Client: One target phenylalanine lies where two of the nanobody's loops meet. It belongs to a nonstructural protein from an unclassified Microviridae phage, possibly just one domain.

The target sequence is: MRKIVTTIHDAKSEMYLNPVCGRTKGQAIREFQQEANNPESQLNKYPEDFTLFELGEYDDITGMMHPHKTPKPIGKALEFLTREQ

The starting nanobody is: QVQLQESGGGLVQAGGSLRLSCAASEHTFSIQIVGWFRQAPGKEREFVAAISRIRGDTYYADSVKGRFTISRDNAKRTQYLQMSSLKPEDTAVYYCAAKDTVGDPRKEEYYDYWGQGTQVTVSS

Predicted complex (target, then binder):
Amino acid sequence: MRKIVTTIHDAKSEMYLNPVCGRTKGQAIREFQQEANNPESQLNKYPEDFTLFELGEYDDITGMMHPHKTPKPIGKALEFLTREQ
Amino acid sequence: QVQLQESGGGLVQAGGSLRLSCAASEHTFSIQIVGWFRQAPGKEREFVAAISRIRGDTYYADSVKGRFTISRDNAKRTQYLQMSSLKPEDTAVYYCAAKDTVGDPRKEEYYDYWGQGTQVTVSS
């Protein structure tokens, strides 16, 4: 089974954080959006600084990594904020 | 592997102060947030305080705001929890914790590394 590998880029440190595996792309996006909309999260406090990237896939049957040629941006935390009226 | 070691716990009278320390066994360049949790007998472990590495933001549980201060000394790979105006209800085992990503510092399930805990006892 292929599992997505994602990371978050922090514009302030100019670094990609440790990658995370074991989720579908949809689950990764939902979790990132939930954190972006959590007032206690750094993603909510600095939503322009954090970008979700897809790095590739991990196959848990073969143990093989299948990286993308380059990290693929999914979106900044700012783009996932829900509006409140 | 990163190992965290707490120190500074002990017995103190109500109104007193203690400073807890948490030392990392090796360089922790991946660590983004360090924090403290506590667990009293018969209760669930609860968030106390956290500090972010890059931005230095601090987070406190409402029950400790104004009394506890978290800080870091990056050169010594050590974080500190200064506890003042201690109350009997602060009695607990205090755990140092760290996480290698960003997010809500109050959610214990997000922390990757944990110390063994240090006992703090506040007598009335």

What surrounds that residue?

Consultant: That is F50, numbering each chain sequentially. Nearby on the target are greasy L17 and L43 and acidic D10 and D49, with E35 and E40 along CDR3. Every structure and outcome here is a model's prediction, with no assay behind it. Each trial is compared with the baseline, the best design so far.

Client: Binder I33 grazes target Q42, while binder V102 packs against L17, Q42, L43 and F50. Would I33V with V102A make predicted binding worse or better?

Consultant: Much worse, with no reliable pose. Alanine probably underfills that greasy patch, though I33V may contribute.

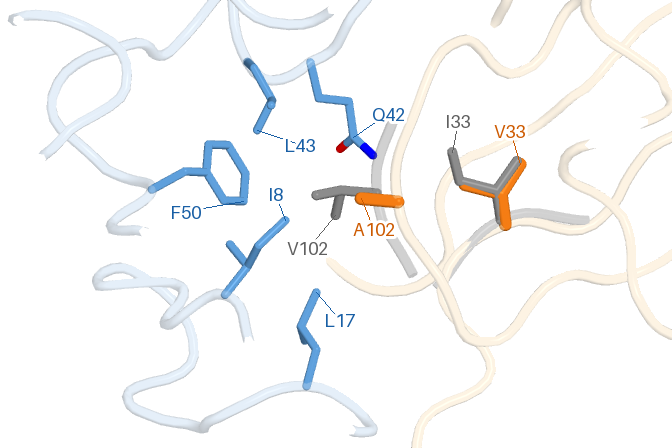
V102A and I33V, overlaid on the earlier pose near target L17, L43 and F50, with old side chains gray, new ones orange and target residues blue. The close-ups each come from a single predicted structure, whose polar contacts are dashed; the text goes by what most predictions agree on, which may be fewer bonds.

Client: Binder D57 pairs with target K45 and hydrogen-bonds to Y46; binder R106 pairs with E40. Do D57S and R106F improve predicted binding?

Consultant: No, they make it far worse, and the placement becomes uncertain. Both replacements remove a complementary charge, so either could be responsible.

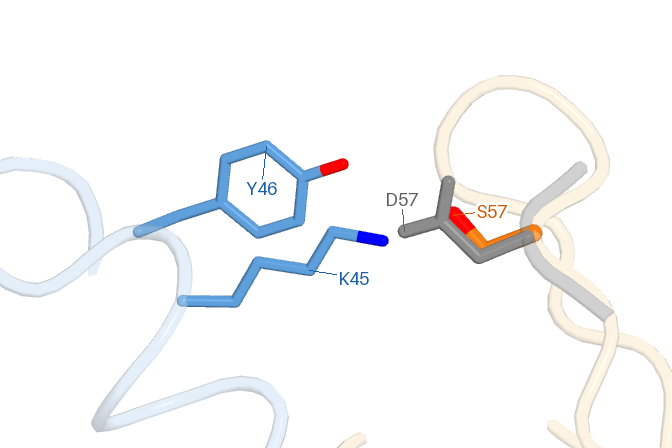
D57S, overlaid on the earlier pose beside target K45 and Y46.

Client: Binder S30 brushes target N18, and binder D100 hydrogen-bonds to it. Are S30F and D100V bad news for modelled binding?

Consultant: Yes, very bad: no dependable pose emerges. Phenylalanine may crowd the site, or branched valine may suit CDR3 poorly.

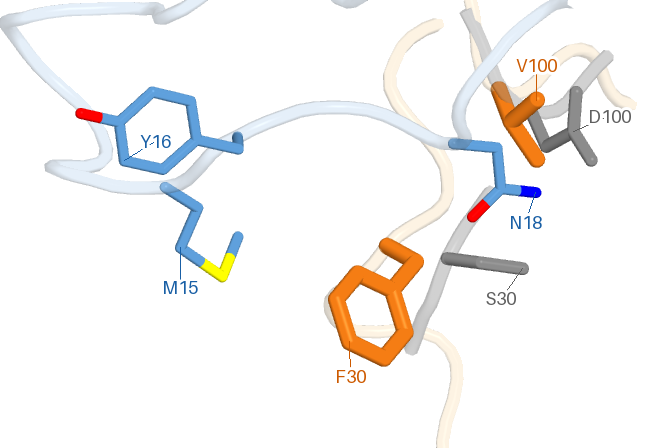
S30F and D100V near target M15, Y16 and N18.

Client: Binder D57 holds target K45 and Y46, and binder Y110 hydrogen-bonds to E35. Is the D57T, Y110R variant predicted to bind more tightly?

Consultant: No, far less tightly, without a trustworthy pose. Threonine lacks aspartate's charge and arginine may fit poorly, but their effects are inseparable.

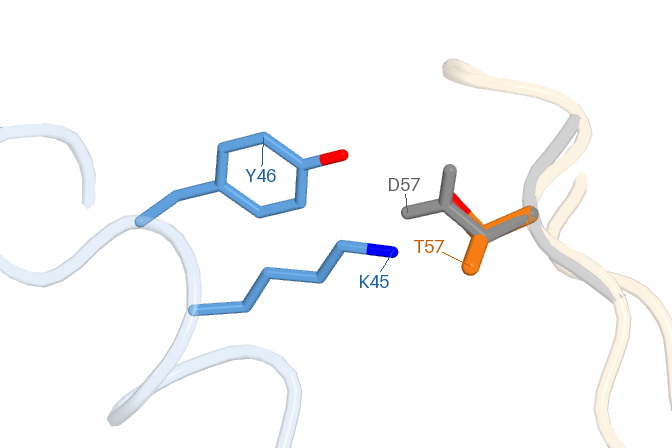
D57T, overlaid on the earlier pose beside target K45 and Y46.

Client: Binder Y59 skims target E40 and Q42, and D100 bonds to N18. Would Y59N with D100L weaken or strengthen expected binding?

Consultant: Strengthen it, so both enter the baseline. N59 hydrogen-bonds to E40, L100 rests on N18, and binder P105 now packs against E40, although D57 loses its K45 salt bridge. Better engagement of E40 may explain the gain.

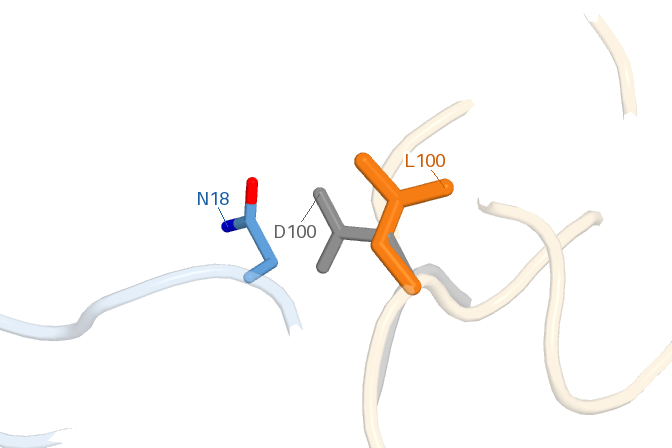
D100L beside target N18.

Client: Binder L100 rests on target N18, and V102 now reaches I8 as well as its original patch. Do L100G and V102L improve computed binding?

Consultant: No, it falls sharply. G100 only grazes L17. L102 loses I8 but keeps the patch and adds a backbone hydrogen bond with Q42, and other contacts appear elsewhere. The contacts hardly explain such a drop; glycine may loosen the loop.

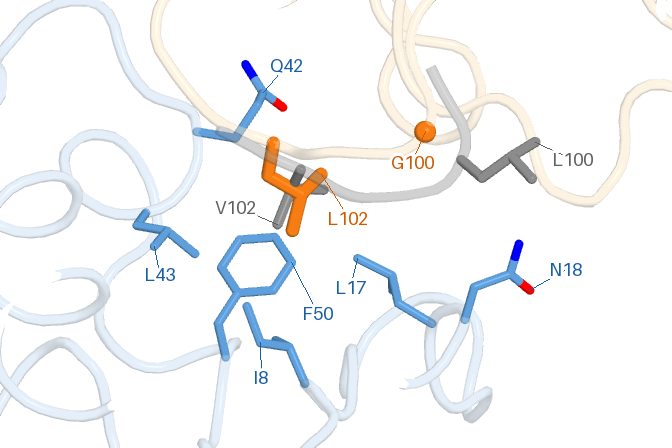
V102L and L100G near target I8, L17, N18 and F50.

Client: Binder R55 forms salt bridges with target D10 and D49 and lies against K12, Y46 and F50. Is R55Y bad news in the predictions?

Consultant: Yes, severely, leaving no credible pose. Tyrosine can pack, but presumably cannot stand in for a positive charge between aspartates.

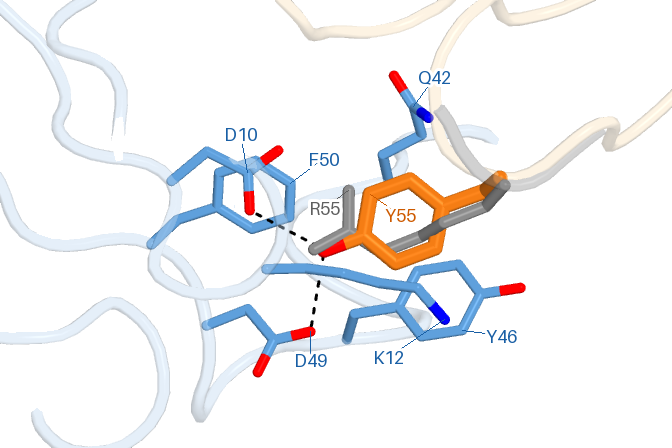
R55Y near target D10, Y46, D49 and F50.

Client: Binder I54 packs against target K12 and S13. Binder D104 hydrogen-bonds to N38 and, through a backbone bond, to E35. Should I54Q with D104A bind more tightly?

Consultant: No, the prediction is far weaker, with the pose in doubt. Losing either the nonpolar packing or aspartate's hydrogen bonding could account for it.

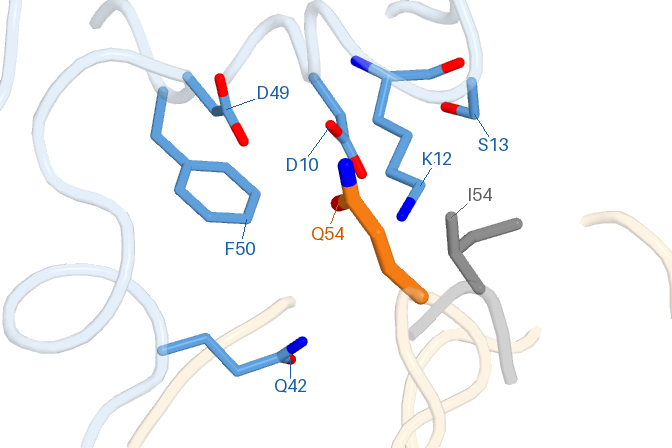
I54Q, overlaid on the earlier pose near target K12 and S13.

Client: Binder K107 has only glancing contact with target E35. Would K107L make modelled binding worse or better?

Consultant: Much worse, with no convincing placement. So faint a contact explains little, though lysine's charge may help near this acidic surface.

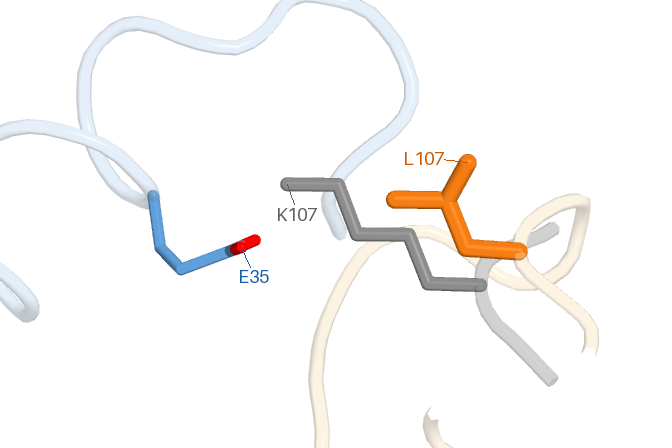
K107L beside target E35.

Client: Binder F29 just reaches target M15, while D104 bonds to E35 and N38. Do F29I and D104H improve predicted binding?

Consultant: No, they worsen it greatly, and no firm pose remains. Histidine may not fit where aspartate does, or F29 may support CDR1's shape.

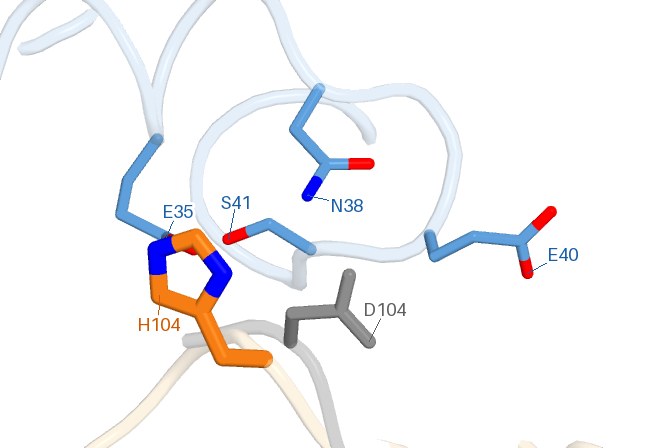
D104H, overlaid on the earlier pose near target E35, N38 and E40.

Client: In this baseline, binder D57 packs against and hydrogen-bonds to target Y46. Is D57F bad news for expected binding?

Consultant: Yes, very, and the pose is unreliable. Since the variants carrying serine or threonine also fare badly, a small carboxylate seems to suit this spot.

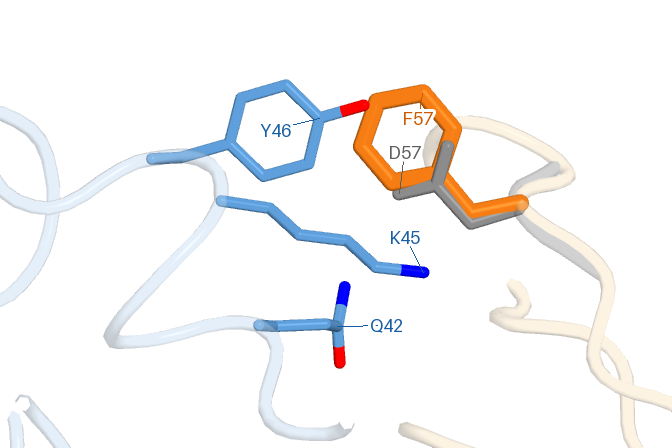
D57F, overlaid on the earlier pose near target Q42, K45 and Y46.

Client: Binder T101 grazes target I8 and L17, and Y110 now has no steady contact. Is the T101N, Y110K variant predicted to bind more tightly?

Consultant: Yes, more tightly, and both replacements carry forward. N101 hydrogen-bonds to the backbone of N18, while K110 finds no lasting partner. The new bond or the added positive charge could be helping.

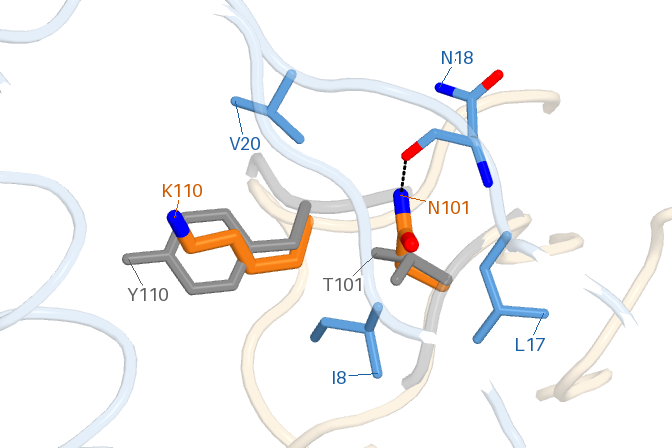
T101N and Y110K, with target I8, L17, N18 and V20.

Client: Binder G103 lightly touches target E35, E40, S41 and Q42. Would G103F make computed binding worse or better?

Consultant: Better, so it joins the baseline. F103 packs against I8, E31, E35 and L43, apparently filling space that glycine leaves empty. Binder D57 and the V102 backbone gain hydrogen bonds to Q42. Together these seem to outweigh losing N101's bond to N18, V102's contact with I8 and a salt bridge between binder K107 and E35.

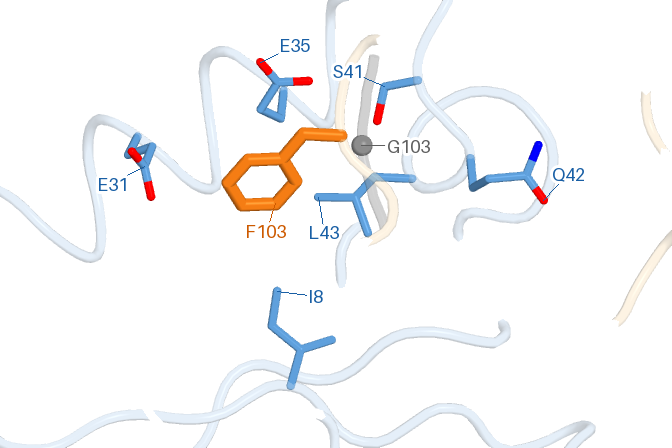
G103F among target I8, E31, E35 and L43.

Client: Binder I33 makes no steady contact, and L100 sits against target N18. Do I33D and L100D improve predicted binding?

Consultant: Yes, and both are kept. D33 hydrogen-bonds to Q42, and the restored D100 to N18. Binder R55 also bonds to Q42 as D57 lets go of it, and K110 pairs with E35. Aspartates plausibly suit these amide side chains, but neither earns the credit alone.

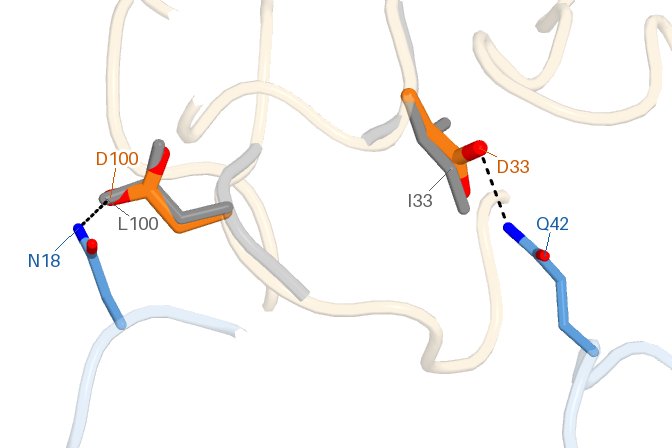
L100D and I33D beside target N18 and Q42.

Client: Binder N101 now just brushes target L17, and K110 pairs with E35. Are N101Y and K110R bad news for modelled binding?

Consultant: Yes, by a wide margin. Y101 packs against I8, L17 and V20, but R110 merely grazes E31. The E35 salt bridge and D33's bond to Q42 disappear, and the added packing apparently cannot compensate.

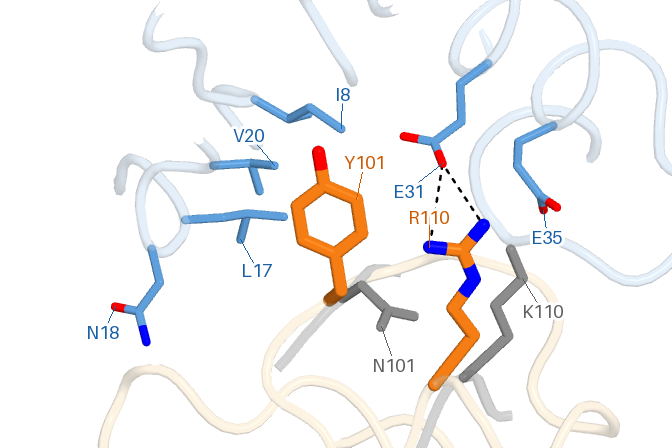
N101Y and K110R near target I8, L17, V20, E31 and E35.

Client: Binder R55 bridges target D10 and D49, V102 covers L17, L43 and F50, and both bond to Q42. Is R55Y with V102L expected to bind more tightly?

Consultant: No, far less tightly, with no reliable pose. R55Y is damaging alone on an earlier baseline, so this says little about leucine.

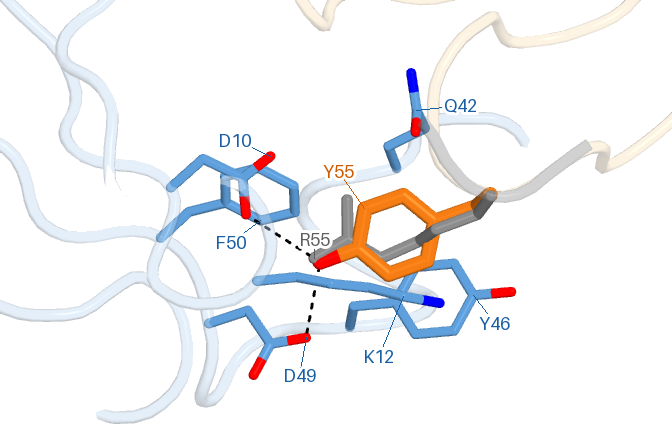
R55Y near target D10, Q42, D49 and F50.

Client: Binder S30 still only brushes target N18. Would S30T make predicted binding worse or better?

Consultant: Neither, so the baseline stands. T30 packs against N18, but an extra methyl group there seems to add little.

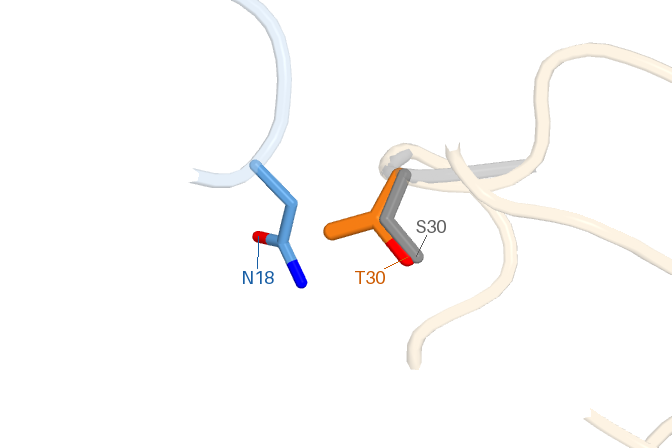
S30T beside target N18.

Client: Which design comes out best overall?

Consultant: The one carrying I33D, Y59N, T101N, G103F and Y110K, with D100 restored. It is predicted to bind far better than the start, with a confidently modelled interface.

Its sequence is: QVQLQESGGGLVQAGGSLRLSCAASEHTFSIQDVGWFRQAPGKEREFVAAISRIRGDTNYADSVKGRFTISRDNAKRTQYLQMSSLKPEDTAVYYCAAKDNVFDPRKEEKYDYWGQGTQVTVSS

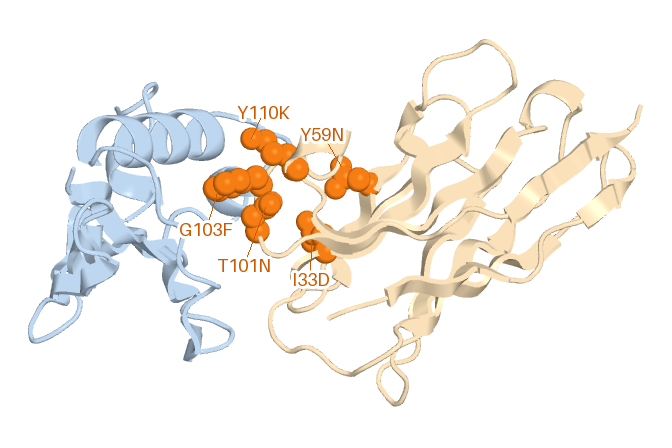
The final complex, with the target pale blue, the binder pale orange and side chains that differ from the start as orange spheres.

Client: What does this target want from a binder?

Consultant: The predictions favor arginine at binder position 55 for target D10 and D49, and aspartate at 57 for Y46. In CDR3 they favor valine at 102 against L17, L43 and F50, and phenylalanine at 103 against I8 and the helix bearing E31 and E35.

Evidence for the rest comes from paired replacements: aspartates at 33, 100 and 104 for target Q42, N18 and N38, isoleucine at 54 for K12 and S13, arginine at 106 for E40, and lysine at 110 for E35.

The predictions argue against aromatics at 55 or 57, leucine at 107 and, less certainly, resizing V102 or putting arginine at 110. Extra contacts alone do not guarantee better predicted binding.